Nanobody substitutions against a DUF2845 domain-containing protein from Xanthomonadales

An arginine in a surface loop is the most distinctive residue of the site studied here, on a DUF2845 domain-containing protein from Xanthomonadales. The target sequence may cover only one domain, and the binder is a 117-residue nanobody. All structures and outcomes described here are computed, and none has been measured.

Target: MIRILPILLLTSLAMTANAQDPAAADTFEREALKALKAAHAAKKSVVIHIGGQTVAGGIKAIGPDSIIISNREHATIIVRRERIDAIEAD

Starting nanobody: QVQLVESGGGLVQAGGSLRLSCAASGIDISFAEMAWYRQDPGKQRALVARIISSRSIKYDDSVKGRFTISRDNAKNTVHLQMNSLKPEDTAVYYCNAFDFISRKDYWGQGTQVTVSS

Structure prediction before any mutation:
Amino acid sequence: MIRILPILLLTSLAMTANAQDPAAADTFEREALKALKAAHAAKKSVVIHIGGQTVAGGIKAIGPDSIIISNREHATIIVRRERIDAIEAD
Amino acid sequence: QVQLVESGGGLVQAGGSLRLSCAASGIDISFAEMAWYRQDPGKQRALVARIISSRSIKYDDSVKGRFTISRDNAKNTVHLQMNSLKPEDTAVYYCNAFDFISRKDYWGQGTQVTVSS
């Protein structure tokens, strides 16, 4: 469990280095969805990186191609999963 | 019912340190924005520090480098380590929790911090 999760989180940062690599992009999407589902089920906050920006908060929902995040500033932040560069979860 | 209980306030000389603690019950702080606010007499509460996760922390400019917010999810507590205290840090400090789903704010009763010259 611990070795798999740290490798996943660390390699997710490495695997997000170049979204133009199709094999790395496919791996990123699978591992990112796993991380999002785990954080959502555990009711843990996340930090999402999108184009040099960050969005932090709680996951309200995970859809087929998007996620919905809530934080103090916004009740609903809709993020397209394909646009996510990196995910940080405690 | 949600309850936030602050502790660790008091009187301290300028240059000294205090550690504020906030014990939460009825809410899981791992799914909330936790924060410390201060209130001066006759003024609105002002953000001092807030934490969403170990990777998402914000400080008021006046306390950067001197104050550290942290959380202990296992104990459901949030702390504010206050170092290099100045007389202008004198205020009532409040713990705040914002639940991301219900979008409700919860407040403690406050703890007085007094920094003497």

Residues are numbered sequentially along each chain, without an antibody scheme. The arginine, target Arg72, initially forms salt bridges with binder Glu33 and Asp105, hydrogen bonds to Asn96 and lies against Phe98. Nearby, CDR3 meets the target strands around Gly57 and Ser70, CDR1 reaches the Lys43 loop, and CDR2 faces Ala56, Glu88 and Asp90. Each mutant is made from, and compared with, the best design so far, called the working design. Substitutions are always in the binder.

The mutant combining Ile52 to Ala and Ser56 to Met, both in CDR2, is predicted to bind far worse. Ile52 rests on target Ala56 and hydrogen bonds through its backbone to Ser45, whereas binder Ser56 only grazes Val47 and Ala56. The mutant has no reliable placement, and either lost packing or added bulk could be responsible.

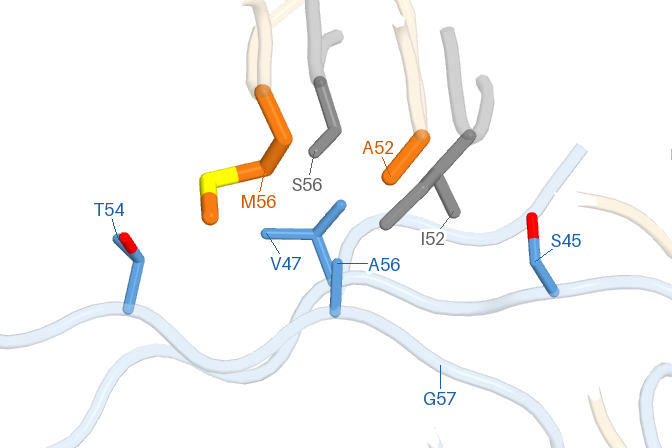
Ile52 to Ala and Ser56 to Met, with old side chains in gray, new ones in orange, and target residues including Ser45, Val47 and Ala56 in blue. Only one of the repeated predictions is pictured each time, with dashes for its possible hydrogen bonds; the description keeps to bonds found in a majority of the models.

Phe98 to Glu, in CDR3, gives far worse predicted binding. The original ring lies against target Asn71 and Arg72, and with glutamate the complex cannot be modelled confidently. An acid might seem a natural partner for arginine, but this one already has acidic partners and may need a flat surface to stack on.

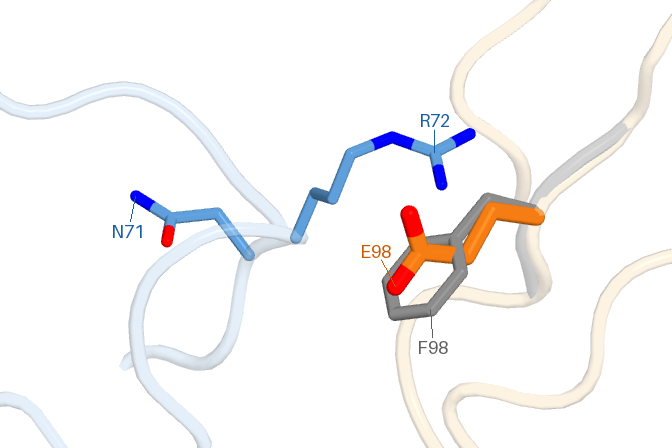
Phe98 to Glu, overlaid on the earlier pose, beside target Asn71 and Arg72.

With Phe98 to Leu, the nanobody is also predicted to bind far worse, again without a dependable pose. Leucine keeps the position hydrophobic, so the two mutants together suggest that the size or aromatic face of the ring matters against target Arg72.

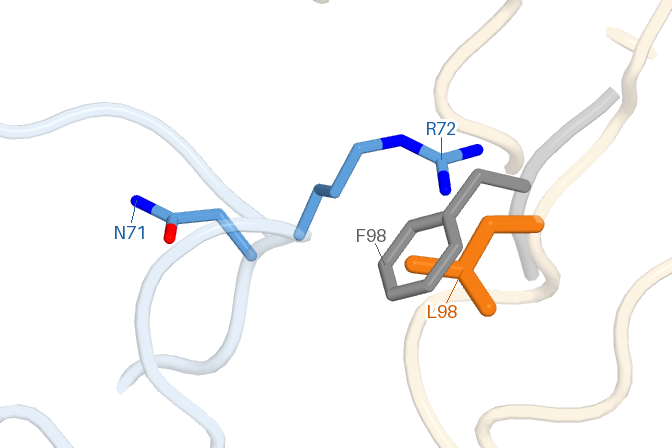
Phe98 to Leu beside target Asn71 and Arg72.

Ile29 to Val, in CDR1, is predicted to bind better and enters the working design. Neither side chain touches the target consistently. However, binder Ser30 gains a backbone hydrogen bond to target Ser45, and binder Phe100 gains packing on Ser70. The smaller residue may act indirectly, letting CDR1 settle against the target.

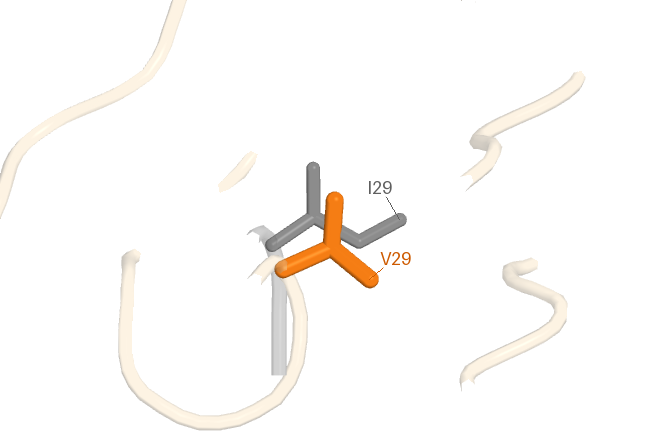
Ile29 to Val, with no target residue close enough to be drawn.

Predicted binding is worse for Ser53 to Met, in CDR2. Serine sits at the margin of target Val47 and Asp90, while methionine spreads over Ser45 to Val47 and Glu88 to Asp90. Meanwhile, hydrogen bonds disappear between binder Ser30 and the Lys43 backbone, the Ile52 backbone and Ser45, and the Ser54 backbone and Asp90. The longer side chain may crowd this part of the interface.

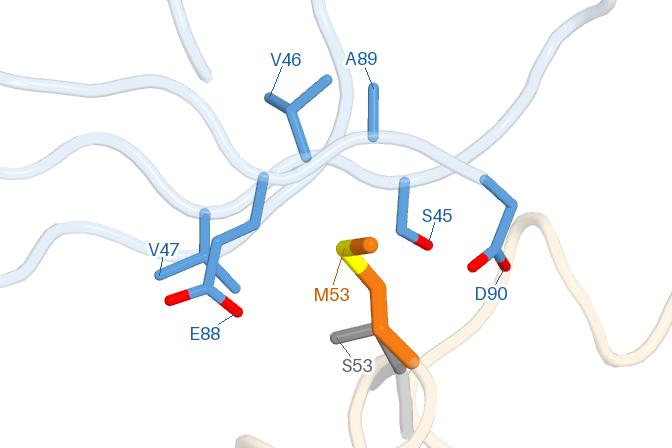
Ser53 to Met among target Ser45 to Val47 and Glu88 to Asp90.

Asp28 to Ile in CDR1, together with Asp105 to Glu in CDR3, is predicted to bind better, and both are carried forward. Ile28 packs on target Lys43, which the aspartate hardly reached, and Glu105 preserves the salt bridge to Arg72. Binder Phe31 also picks up Ile59, while Phe98 loses Asn71. A hydrophobic group suits the lysine's hydrocarbon stem and glutamate offers longer reach, but this mutant cannot separate the two effects.

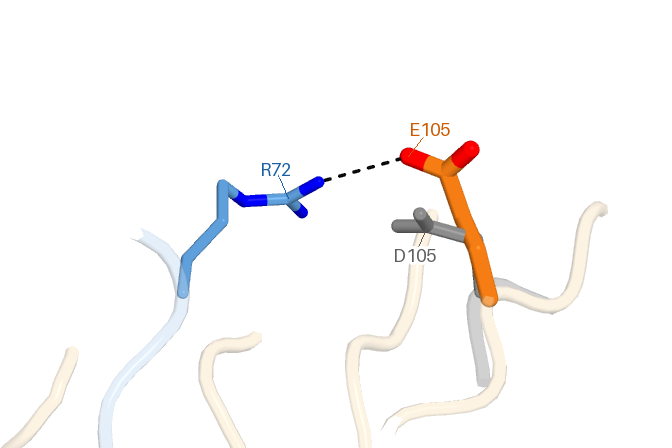
Asp105 to Glu beside target Arg72.

The Arg103 to Asp mutant, in CDR3, is predicted to bind far worse. Arg103 hydrogen bonds to target Ser70 and the backbone of Asn71, Arg72 and His74, and leans on Ala75. The mutant finds no convincing position. Aspartate is short and cannot donate hydrogen bonds to backbone carbonyls, so it probably cannot hold this loop.

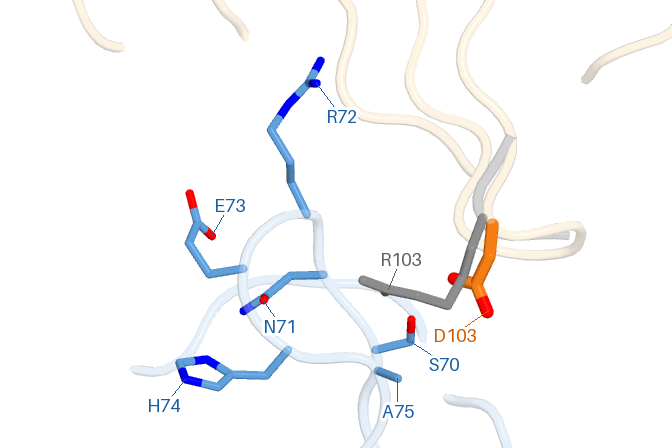
Arg103 to Asp, overlaid on the earlier pose, with target Ser70 to Ala75.

Pairing Ser53 to Met with Ser56 to Asp makes predicted binding far worse. Met53 again covers the target around Val47 and Glu88, Asp56 remains as peripheral to Val47 and Ala56 as serine was, and binder Phe31 loses Ile59. A charge beside nonpolar residues may add to the cost of methionine, although Asp56 is not tested alone.

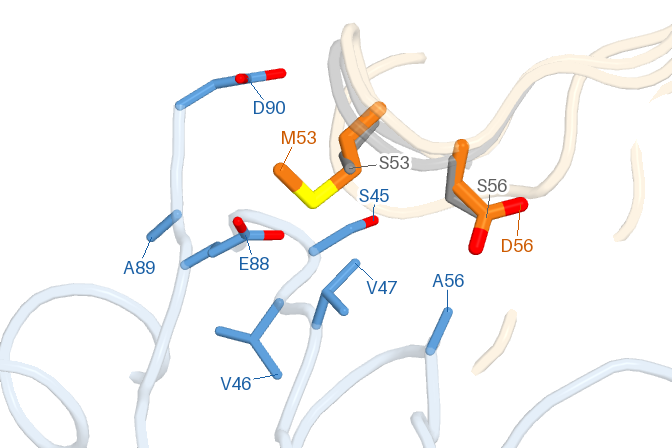
Ser53 to Met and Ser56 to Asp near target Val47, Ala56, Glu88 and Asp90.

Ser54 to Asp, in CDR2, is predicted to bind worse. Serine hydrogen bonds to target Asp90 through both backbone and side chain. Aspartate keeps the backbone bond but replaces the hydroxyl with a negative charge close to Asp90, so a lost bond and repulsion are the likely causes.

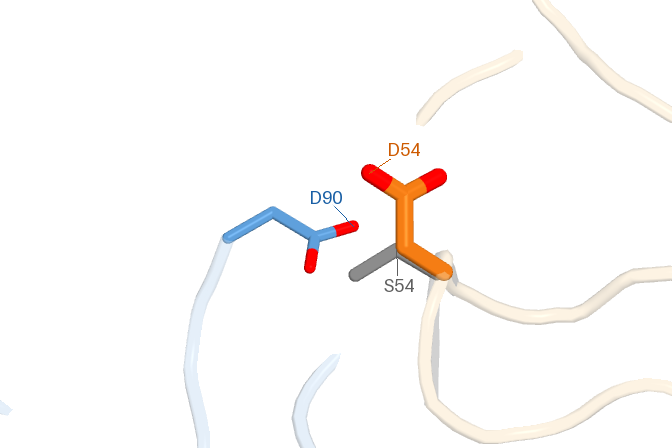
Ser54 to Asp beside target Asp90.

For Phe31 to Ala, in CDR1, the prediction is worse binding. The ring covers target Lys43, Lys44, Gly58 and Ile59, whereas alanine reaches only Lys43. Binder Ile28 also loses Lys43, although Phe100 gains Ser45. A methyl group is probably too small to support CDR1 here.

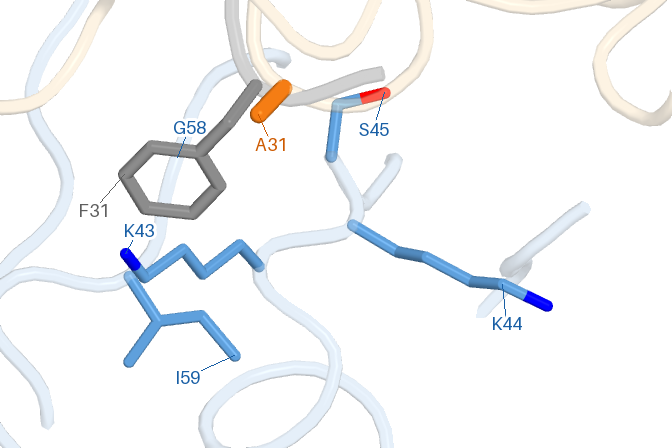
Phe31 to Ala near target Lys43 to Ser45, Gly58 and Ile59.

Phe31 to Leu is predicted to bind better and joins the working design. Like alanine, leucine packs only on target Lys43, but here binder Ile28 keeps its own contact with that lysine. The contacts do not explain the advantage over phenylalanine. A medium-sized hydrophobic side chain may simply fit more comfortably than either extreme.

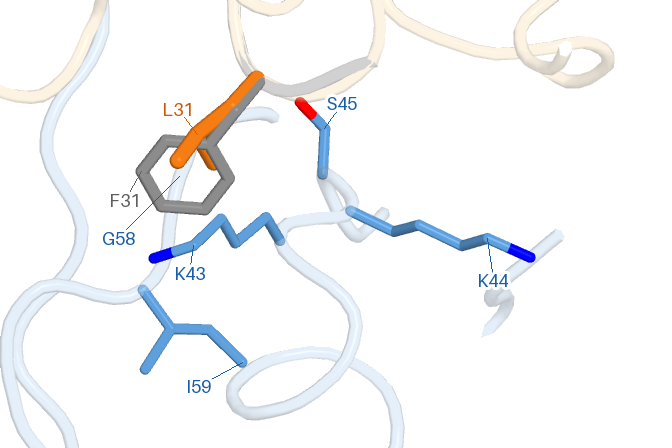
Phe31 to Leu near target Lys43 to Ser45, Gly58 and Ile59.

Combining Ser53 to Met with Ile101 to Asp, in CDR3, yields a mutant predicted to bind far worse. In the working design, Ser53 lightly touches target Val47 and Asp90, and Ile101 skims Ile59 and Lys60. The mutant's pose is too uncertain for new contacts to be assigned.

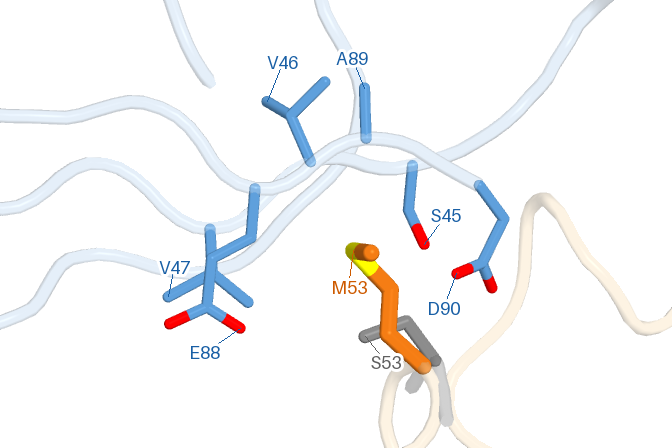
Ser53 to Met near target Ser45 to Val47 and Glu88 to Asp90.

Ile101 to Asp alone is likewise predicted to bind far worse, with no trustworthy pose. This substitution is therefore enough to account for the previous result, despite the nearby positive charge of target Lys60. Isoleucine's slight contacts do not explain so large an effect, and it may instead help shape CDR3.

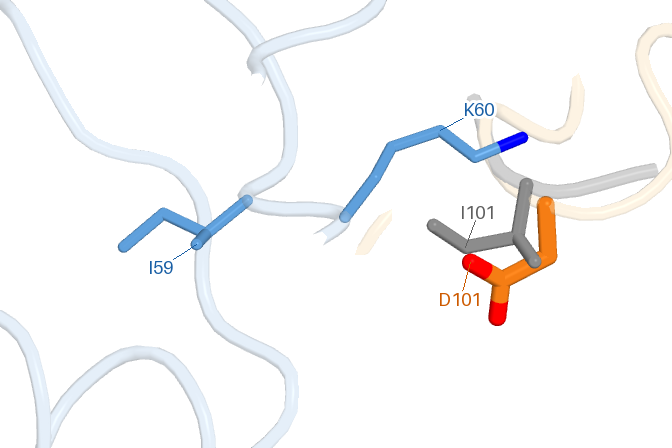
Ile101 to Asp beside target Ile59 and Lys60.

Glu33 to Leu in CDR1 with Phe100 to Ile in CDR3 leads to far worse predicted binding. Glu33 packs on and forms a salt bridge with target Arg72, though it sits near the like charge of Glu73. Phe100 covers Gly57, Gly58, Ser70 and Asn71, and its backbone hydrogen bonds to Ser70. No clear pose remains. Glycines expose a flat surface well suited to a ring, so losing either the ring or the salt bridge could be the cause.

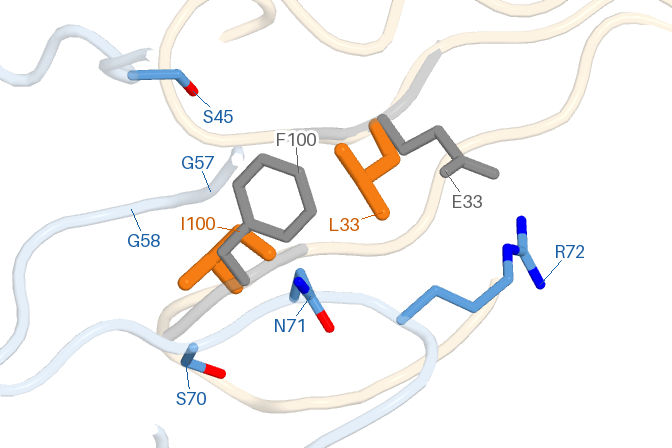
Phe100 to Ile and Glu33 to Leu, overlaid on the earlier pose, with target Gly57, Gly58 and Ser70 to Arg72.

The mutant carrying Ser53 to Gly and Ile101 to Val is predicted to bind far worse. Both original residues touch the target only lightly, near Val47 and Lys60 respectively, yet the mutant cannot be placed with confidence. Glycine may loosen CDR2, or valine may support CDR3 less well.

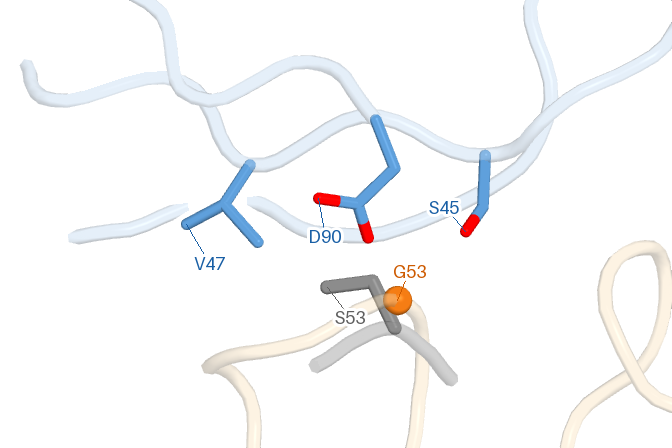
Ser53 to Gly near target Ser45, Val47 and Asp90.

Ile52 to Val is predicted to bind worse. Valine still packs on target Ala56 and restores a backbone hydrogen bond to Ser45, while binder Phe100 gains Ser45 as well. These contacts do not account for the decline, though the shorter side chain may fill the space over Ala56 less completely.

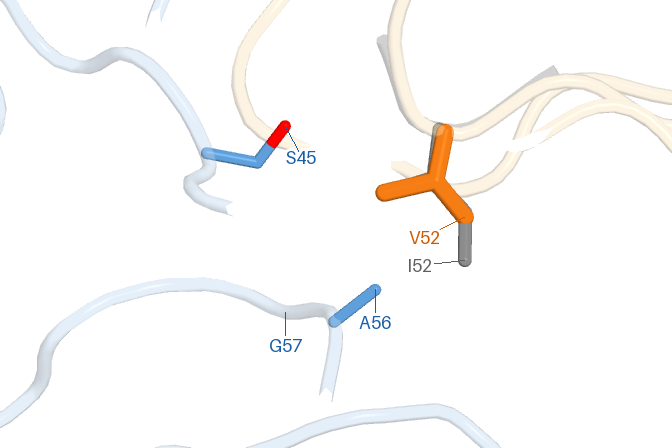
Ile52 to Val near target Ser45, Ala56 and Gly57.

Ser53 to Met, made alone in the current working design, again worsens predicted binding. Methionine packs across target Ser45 to Val47 and Glu88 to Asp90, this time with no losses elsewhere. Broken hydrogen bonds therefore cannot be the whole explanation, and the bulk itself probably fits poorly.

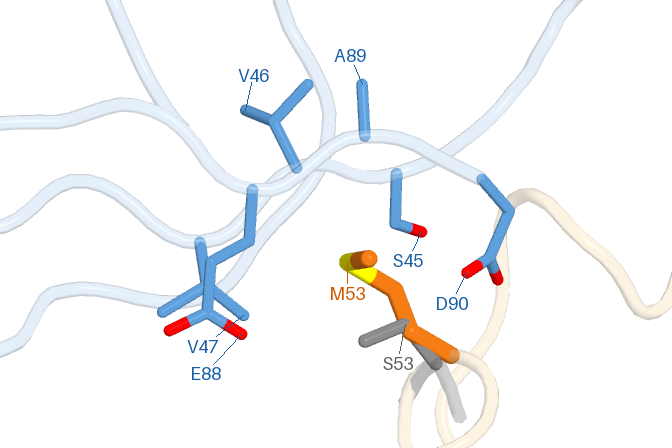
Ser53 to Met with target Ser45 to Val47 and Glu88 to Asp90.

Reverting Glu105 to Asp gives a nanobody predicted to bind far worse. Both acids form a salt bridge with target Arg72, so the extra methylene of glutamate may allow better geometry or less strain. This isolates a benefit of Glu105 in the current background, while the separate contribution of Ile28 remains unknown.

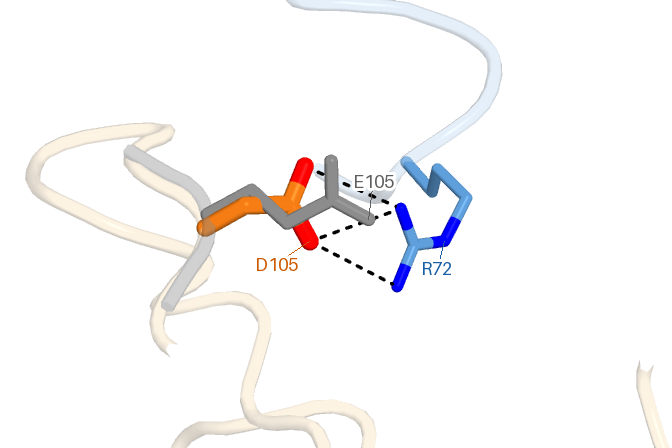
Glu105 to Asp beside target Arg72.

Ala32 to Pro, in CDR1, is predicted to bind far worse. Either residue only brushes target Ser45, but with proline, binder Ile28 leaves Lys43, and Ser30 loses its packing on Lys44 and its backbone-to-backbone hydrogen bond with Ser45. Binder Phe100 and Ile101 gain packing on Ser45 and Gly58, respectively. Proline's constrained backbone probably pulls CDR1 out of alignment.

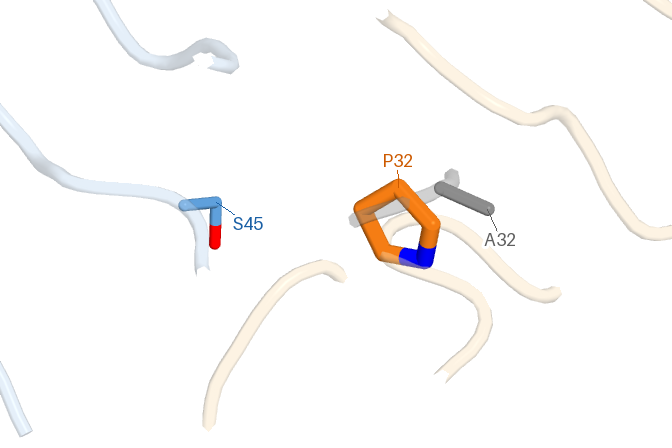
Ala32 to Pro beside target Ser45.

The best design overall carries Asp28 to Ile, Ile29 to Val, Phe31 to Leu and Asp105 to Glu. It is predicted to bind far better than the starting nanobody, and its interface is modelled with confidence.

Final nanobody: QVQLVESGGGLVQAGGSLRLSCAASGIIVSLAEMAWYRQDPGKQRALVARIISSRSIKYDDSVKGRFTISRDNAKNTVHLQMNSLKPEDTAVYYCNAFDFISRKEYWGQGTQVTVSS

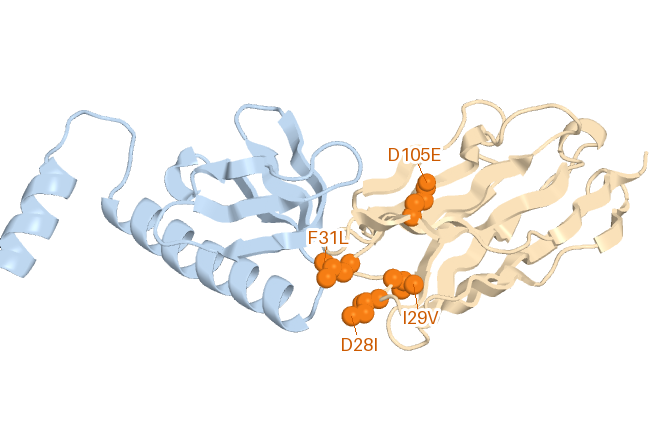
The final complex, with the target in pale blue, the binder in pale orange and side chains that differ from the start as orange spheres.

The predictions favor a binder that surrounds target Arg72 with an aromatic ring at position 98 and glutamate rather than aspartate at 105, while Arg103 hydrogen bonds to the backbone of the same loop. Binder Glu33 and Asn96 complete this cluster, and Phe100 covers target Gly57 and Gly58, although none of these three is tested alone. At the target's Lys43 loop, the favored CDR1 has valine at 29, leucine at 31 and alanine at 32, with Ile28 on the lysine and Ser30 paired with target Ser45. In CDR2, the predictions favor isoleucine at 52 over target Ala56, serine at 53, and a hydrogen bond donor at 54 facing target Asp90, which also forms a salt bridge with framework Arg71. They disfavor acids at binder positions 54, 98, 101 and 103, leucine at 98, methionine at 53, proline at 32, and trimming 31 to alanine or 52 to valine, even where a substitution adds contacts.